Designing a nanobody against HypA

Our target is the hydrogenase maturation factor HypA from Thermoanaerobaculaceae: MHETSIALEILKTSETVLAQHGGSRILRVKVAVGELSAVEPELLRYAWEAVTVGGPAEGSRLEVDFLPARQFCPTCGPVARAPGAWVPLCLSCGAPLLVEGGNELDLVQVEFEVDGEKP

Our starting binder is this nanobody: DVQLQASGGGSVQAGGSLRLSCVASQNSEHLSIMGWYRQVPGSQRERVALIFGGLTFYAGSVEGRFTISRDNAKNSIYLQMNNLKPEDSAVYYCRALYGHSYWGQGTQVTVSS

Backbone model:
Amino acid sequence: MHETSIALEILKTSETVLAQHGGSRILRVKVAVGELSAVEPELLRYAWEAVTVGGPAEGSRLEVDFLPARQFCPTCGPVARAPGAWVPLCLSCGAPLLVEGGNELDLVQVEFEVDGEKP
Amino acid sequence: DVQLQASGGGSVQAGGSLRLSCVASQNSEHLSIMGWYRQVPGSQRERVALIFGGLTFYAGSVEGRFTISRDNAKNSIYLQMNNLKPEDSAVYYCRALYGHSYWGQGTQVTVSS
Repeated sequence: MHETSIALEILKTSETVLAQHGGSRILRVKVAVGELSAVEPELLRYAWEAVTVGGPAEGSRLEVDFLPARQFCPTCGPVARAPGAWVPLCLSCGAPLLVEGGNELDLVQVEFEVDGEKP
Repeated sequence: DVQLQASGGGSVQAGGSLRLSCVASQNSEHLSIMGWYRQVPGSQRERVALIFGGLTFYAGSVEGRFTISRDNAKNSIYLQMNNLKPEDSAVYYCRALYGHSYWGQGTQVTVSS
């Protein structure tokens, strides 16, 4: 659902880019997806495979760069964490931690062939 | 298991119109991509149109001539095909995604010049 709508938007944009550059076949599409975007990368890849059938992106690879949200203390600086492991307070000073990033949903790259072009 | 029943194919002169219908055996409200595909013998299957909720997508070769629509109450999708050309001749298949990809049997469309 959420992933399906996103996959259709990526498809539309990618095929528009292909057409604008006179391309014949999409080889790879790279997207950046933030931890807080509520997008499951495996579901997005599944949706991509489904929506590309019968078009110039069929058989293409969807590469998903998963971007974790970062936590930092305004006084002490960045806090190391594993994805999904949230700590509300700074262990050094007790201040509430702030969150940066994690809302990305960006089309980063479309790799395509043009008839007669070699890599 | 989802069964898809496609109908509405036939023969028509170039410039004519046809309307394809596809009925799903399972409630298809809001949860799946549905679409139309076509295939000429010896060629790869071509995506013609997709629909998901309010979103539609068309192959460039049919944009402006074909319209996909959905009636959730009837578990059906439709393809209105206007200004048909001989190159639109193919077997048309409907497709639904309900966790799996399901395909209907084809319906033949033949456009004479």

The site on HypA has two parts. One is a helix running from T4 to E15, with M1 just ahead of it. The other is helical A50 and V51, followed by a loop from V53 to P56. Nanobody numbering is sequential and follows no antibody scheme. Every structure here is a model, and every verdict on binding is a prediction drawn from it, with nothing measured.

At the start, the binder's CDR2 residues F52, L55 and F57 lie along the first helix, joined by I33 from CDR1. Binder Y37, L50, R95 and W103 cover the second part, and framework R47 reaches both. Each variant is built on, and compared with, the best design so far, which we call the baseline.

1. Computationally, the binder carrying F52Y/R95Y/L97W compares unfavorably with the baseline. Before the edits, binder F52 rests on target T4 and L8, R95 hydrogen-bonds to the backbone of target A50, and L97 grazes that same alanine. The variant cannot be placed reliably. Losing the arginine's bond may matter, but we cannot separate the three edits.

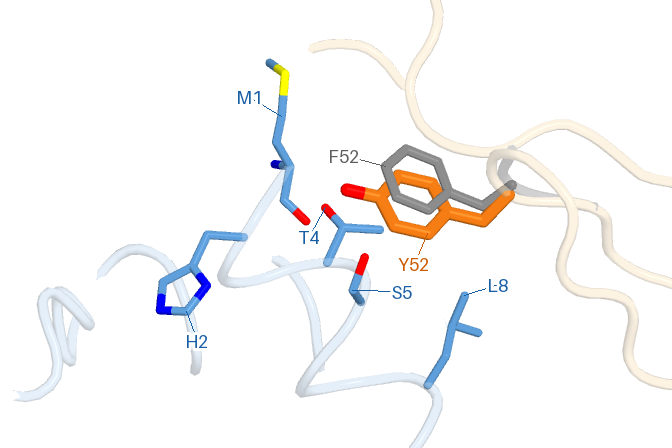
F52Y laid onto the earlier pose near target M1, T4, S5 and L8, with the old side chain gray, the new one orange and target residues blue. Dashes in these pictures mark polar contacts in a single prediction; the description keeps to bonds found in a majority of the models.

2. So here's the deal with L50Y/G99F/H100V: it is predicted to bind worse. In the baseline, binder L50 sits against target V51, while the G99 backbone bonds to target Y46 and H100 brushes it. No dependable pose emerges. Two new aromatic rings could crowd the interface, though that is only an inference.

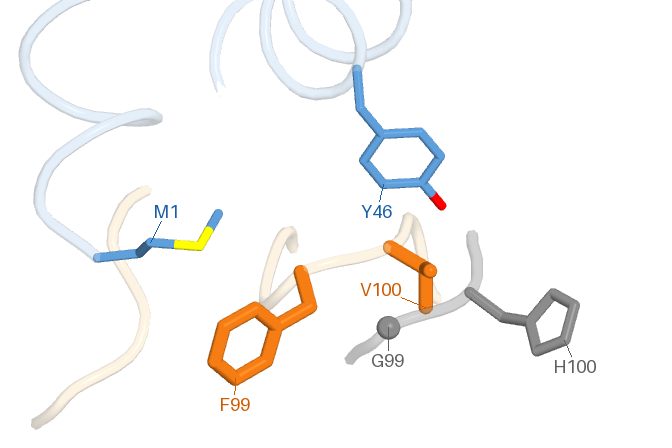
G99F and H100V beside target M1 and Y46.

3. If we make F52S, the binder is expected to bind better. The phenylalanine lies against target T4 and L8, whereas the serine only skims T4, S5 and L8. Meanwhile binder L50 picks up target L8, so the edit may let the neighboring leucine settle against the helix. We carry F52S forward.

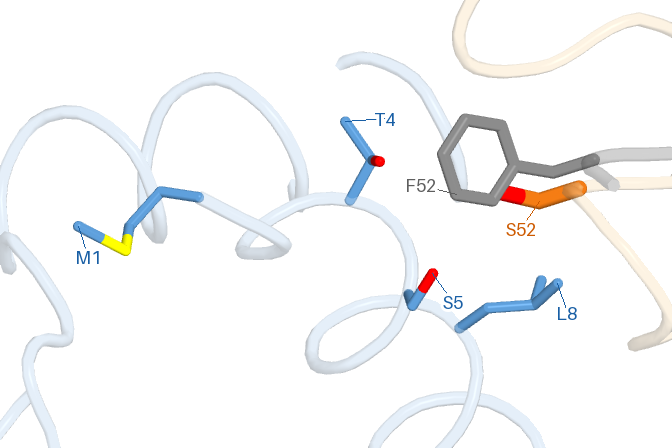
F52S with target M1, T4, S5 and L8.

4. Next is L50D: predicted binding deteriorates sharply. Binder L50 now spans target L8 and V51, linking the two parts of the site, and with aspartate there the model finds no convincing placement. Burying a charge between hydrophobic side chains is costly, which is the likely explanation.

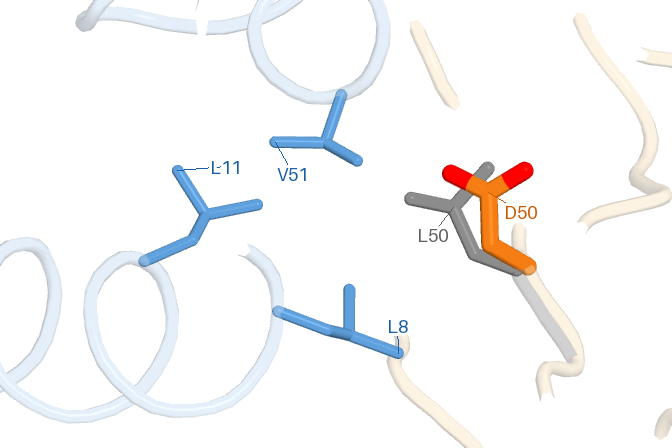
L50D laid onto the earlier pose, with target L8, L11 and V51.

5. In terms of modeled binding, F57Y puts the binder on par with the baseline. Either ring lies against target L11 and K12, and tyrosine adds packing and a hydrogen bond with target E15. That bond may merely replace ones both groups make with water. We keep F57.

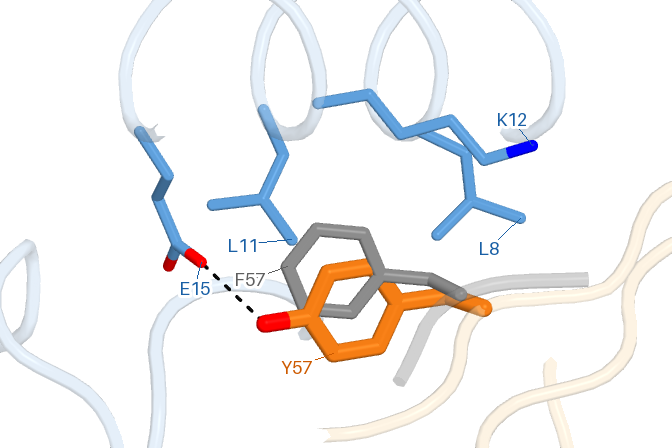
F57Y with target L8, L11, K12 and E15.

6. Taken as a set, S32A/L55P/R95T appears to disfavor binding in the model. Binder position 32 still touches target T4, and proline at 55 keeps target L8 while trading E9 for S5. Threonine at 95 loses both the bond to target A50 and the contact with V53, presumably for lack of reach. New hydrogen bonds from binder Y37 and S52 do not rescue the set.

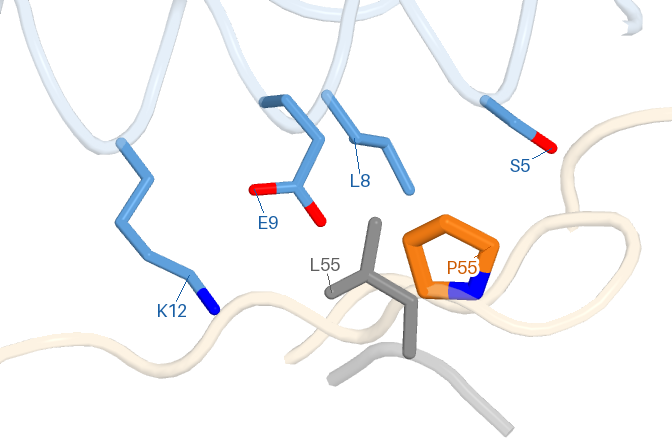
L55P with target S5, L8, E9 and K12.

7. Computationally, R95Q alone compares very unfavorably with the baseline. This CDR3 arginine bonds to the backbone of target A50 and leans on target V53, and the glutamine variant has no trustworthy pose. Glutamine can also donate hydrogen bonds, so arginine's length or charge probably matters here.

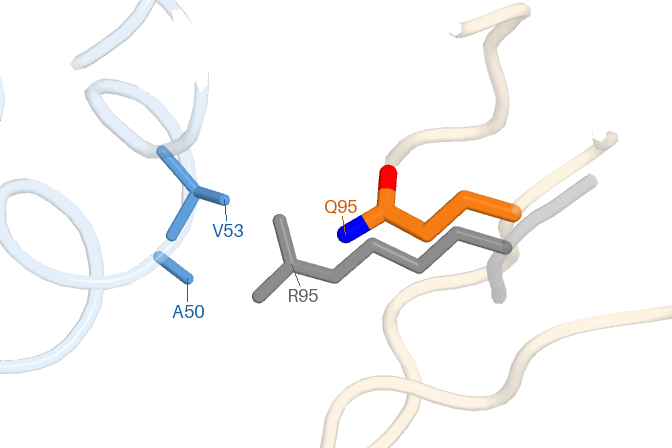
R95Q with target A50 and V53.

8. Here's the story with S52F/L55S/R95V: it is predicted to bind far worse. The set undoes the earlier serine edit, removes the leucine covering target L8 and E9, and takes away the arginine that bonds to target A50. Each is a plausible liability, but the variant's placement is too uncertain to show new contacts.

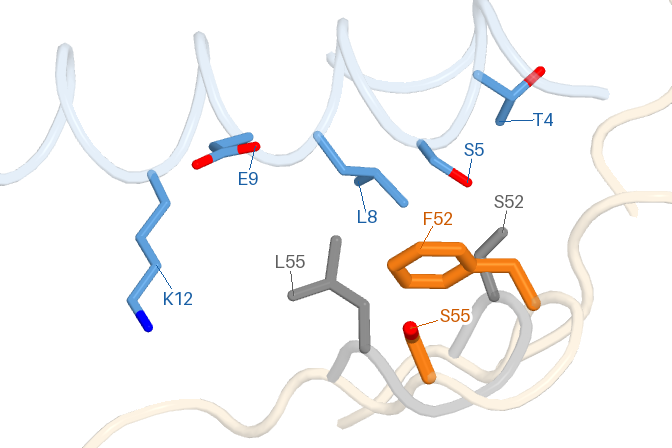
S52F and L55S with target T4, S5, L8, E9 and K12.

9. If we make L55I, the binder is predicted to bind better. Isoleucine meets the same target residues as leucine, L8 and E9, and binder W103 actually loses its contact with target V53. The different branching may suit the helix surface, but the contacts do not explain the gain. L55I joins F52S in the baseline.

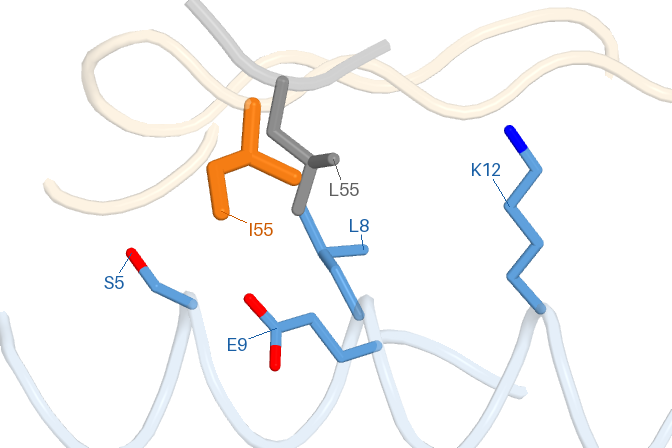
L55I with target S5, L8, E9 and K12.

10. Now L50W/I55S/G99I: computed binding falls below the baseline. Tryptophan at 50 loses target L8 and only grazes V51, serine at 55 keeps just a trace of contact with target E9, and position 99 loses its backbone bond to target Y46. Binder R47 and S52 each lose a hydrogen bond too. Notice that a bigger hydrophobic residue need not pack more closely.

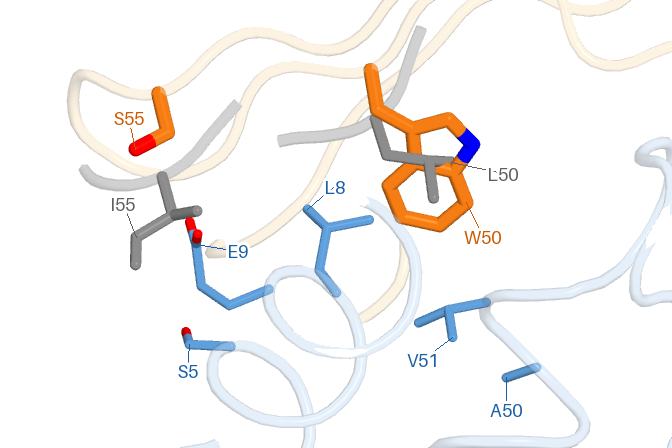
L50W and I55S with target S5, L8, E9, A50 and V51.

11. For predicted binding, I33V/L50D/S52G makes the binder far inferior to the baseline. Beforehand, binder I33 touches target T4 and V51, L50 spans target L8 and V51, and S52 in this baseline bonds to target T4. The variant has no settled pose. L50D is already very damaging alone, so we learn little about its companions.

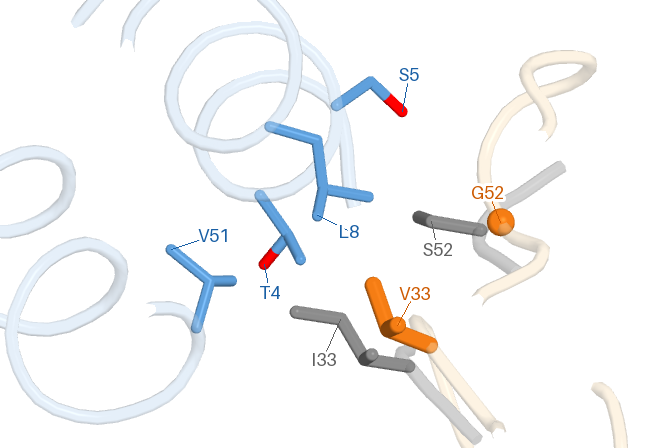
I33V and S52G with target T4, S5, L8 and V51.

12. Taken together, F57W/L97E/H100V appears strongly unfavorable for modeled binding. Tryptophan at 57 keeps target L11 and K12 but loses E15. Glutamate at 97 stays on target A50 and swaps packing against Y46 for a hydrogen bond, while position 100 remains peripheral. Binder R47 even gains bonds to the target backbone. A partly buried charge at 97 might outweigh all these bonds, though no variant isolates it.

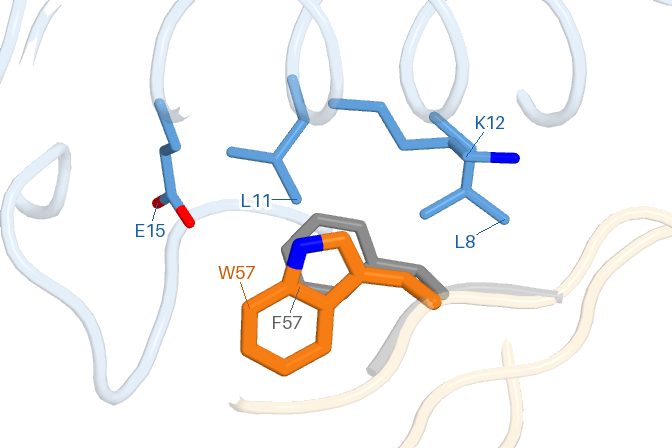
F57W with target L8, L11, K12 and E15.

13. Computationally, the binder carrying S52N/I55H/G99V binds less well than the baseline. Asparagine moves the hydrogen bond at 52 from target T4 to S5, and valine at 99 preserves the backbone bond to target Y46. Histidine at 55 makes no lasting contact, and binder L50 also lets go of target L8. Uncovering that leucine is a reasonable suspect.

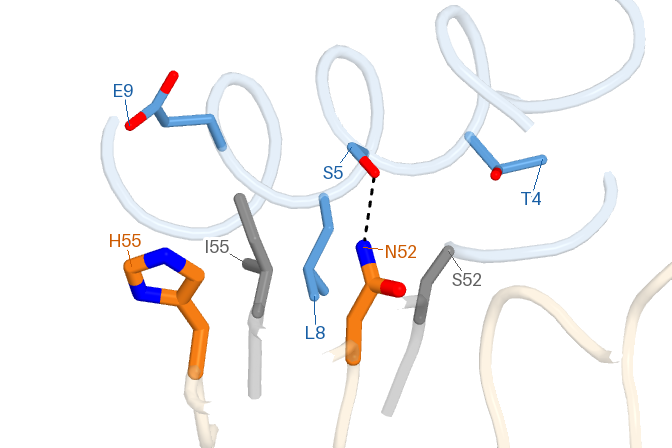
S52N and I55H with target T4, S5, L8 and E9.

14. So what about I33L/S52Y/L97N? It is predicted to bind better. Position 33 shifts from target T4 and V51 to A50 and V51. Tyrosine at 52 rests on target T4 and bonds to the backbone of M1, while asparagine at 97 loosens contact with target Y46 and A50. A ring is therefore acceptable at 52, perhaps when it brings a hydroxyl and has suitable neighbors. The first variant also has Y52, but it lacks R95. All three edits go forward and share the credit.

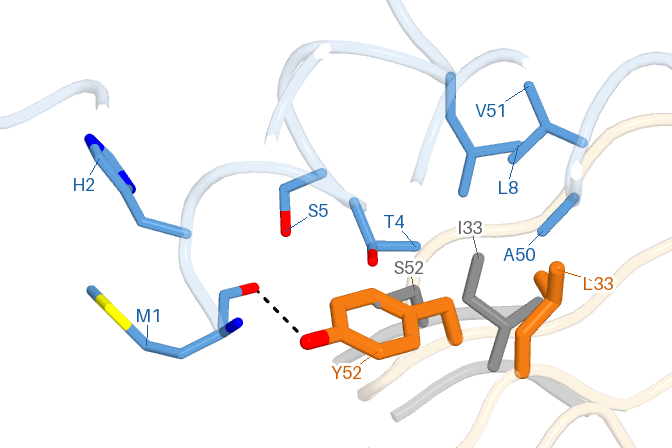
S52Y and I33L with target M1, T4, S5, L8, A50 and V51.

15. If we make L33V/F57I/G99P, the binder is expected to bind about equally well. Valine at 33 retains only glancing contacts, isoleucine at 57 adds target L8 to L11 and K12, and proline at 99 keeps the backbone bond to target Y46. Binder L50 loses target L8. Gains and losses may cancel, and the baseline stays.

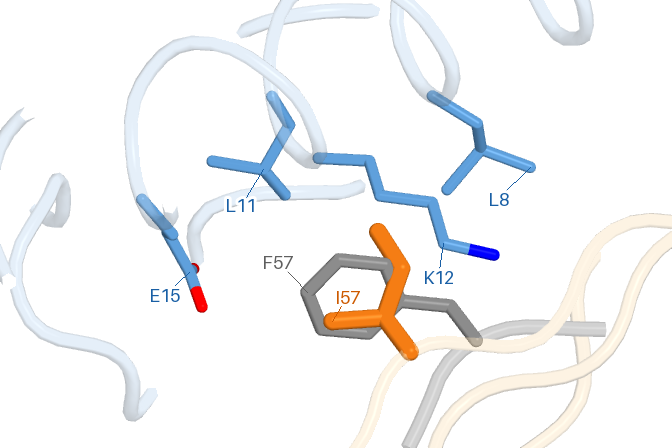
F57I with target L8, L11, K12 and E15.

16. On to L33G/Y52F/F57L: predicted binding drops steeply. Glycine at 33 gives up target A50 and V51. Phenylalanine at 52 lies against target M1, T4 and S5 but has no hydroxyl for the backbone bond, and leucine at 57 adds target L8. The lost packing and lost bond look like the costs, in unknown proportion.

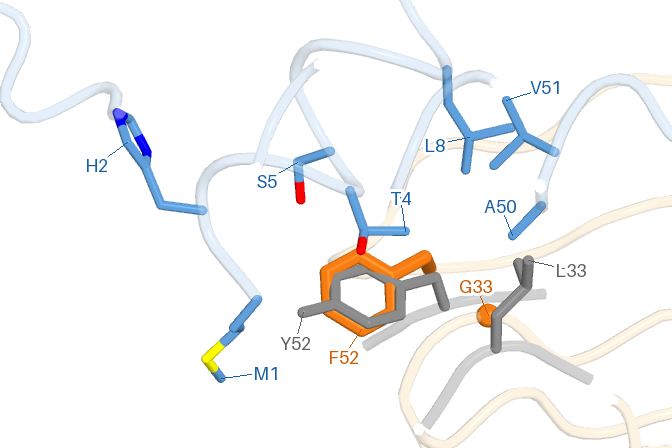
Y52F and L33G with target M1, T4, S5, L8, A50 and V51.

17. In terms of computed binding, S32Y/F57L/N97H makes the binder superior to the baseline. Leucine at 57 reaches target L8 and E15 as well as L11 and K12, and histidine at 97 sits against target A50, which asparagine only brushes. Position 32 has no stable target contact before or after. Broader packing may explain the gain, and the result suggests F57L is not the main trouble in the previous variant. We carry all three edits forward.

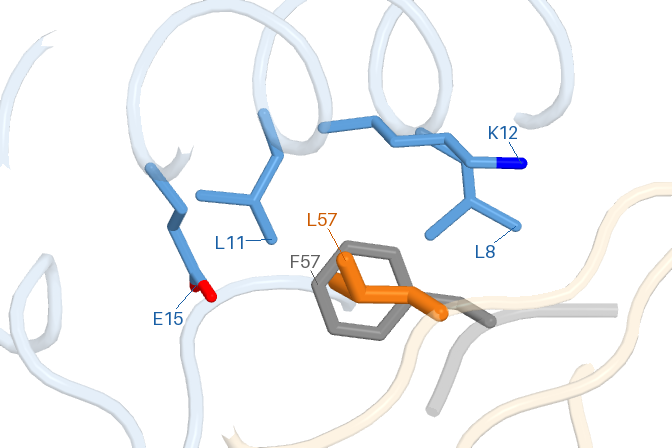
F57L with target L8, L11, K12 and E15.

18. Taken on its own, L33R appears to disfavor binding heavily in the model. Binder L33 nestles against target A50 and V51, and the arginine variant cannot be positioned with confidence. A long, charged side chain probably fits poorly on this small nonpolar patch.

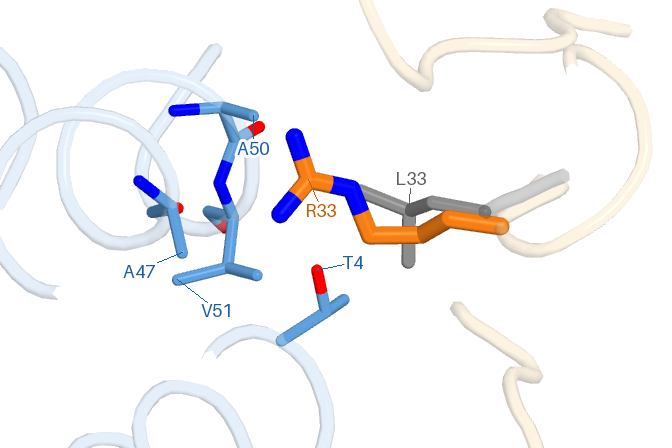
L33R laid onto the earlier pose, with target T4, A47, A50 and V51.

19. Computationally, L50W/Y52Q/I55H fares far worse than the baseline. The edits replace the leucine spanning target L8 and V51, the tyrosine bonded to target M1, and the isoleucine on target S5, L8 and E9. No reliable pose results. Binder W50 and H55 each appear in earlier losing sets, but neither is tested alone.

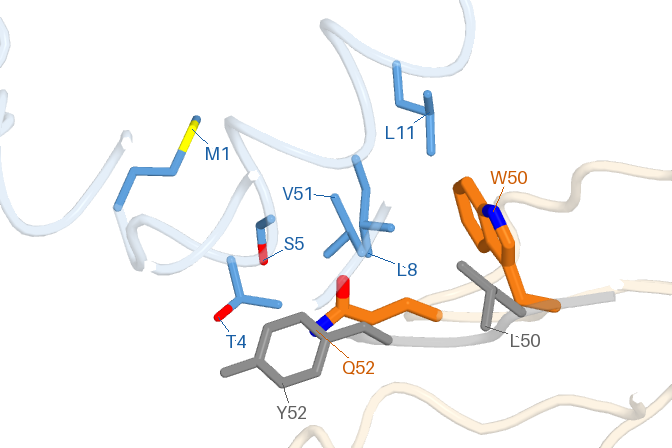
Y52Q and L50W with target M1, T4, S5, L8, L11 and V51.

The best design overall is variant 17, which differs from the start by S32Y/I33L/F52Y/L55I/F57L/L97H. It is predicted to bind far better than the starting nanobody, with a confidently modeled interface. Here is its sequence: DVQLQASGGGSVQAGGSLRLSCVASQNSEHLYLMGWYRQVPGSQRERVALIYGGITLYAGSVEGRFTISRDNAKNSIYLQMNNLKPEDSAVYYCRAHYGHSYWGQGTQVTVSS

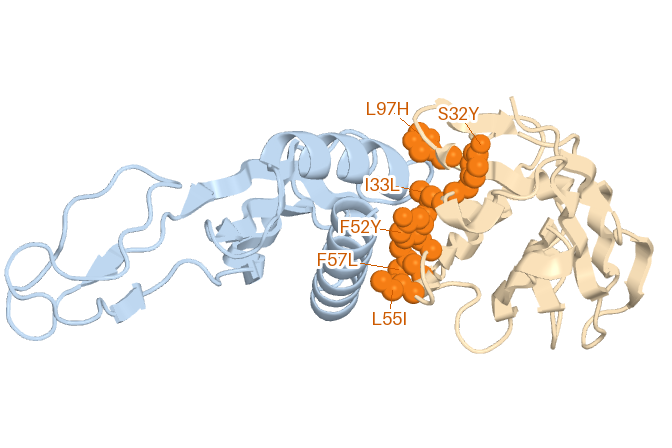
The whole final complex, with the target pale blue, the binder pale orange and the side chains that differ from the start as orange spheres.

So what does HypA want from a binder? The predictions favor medium-sized aliphatic side chains over its nonpolar surface: binder L33 on target A50 and V51, L50 between target L8 and V51, and I55 and L57 along the helix around target L8. Position 57 seems fairly tolerant. At the edges, the favored design has Y52 bonded to the backbone of target M1 and H97 against target A50, though both arrive with other edits.

Two binder arginines supply polar anchors. R95 bonds to the backbone of target A50, and every variant replacing it is predicted to bind worse. R47 forms a salt bridge with target E15 and a backbone bond with target G54, although no edit tests it.

The predictions argue most directly against aspartate at binder position 50, arginine at 33 and glutamine at 95. With less certainty, because the edits come in sets, they disfavor large rings at 50, polar residues at 55 and glycine at 33. Extra hydrogen bonds alone do not reliably improve predicted binding, so the better bet is to keep the nonpolar patch covered and R95 in place.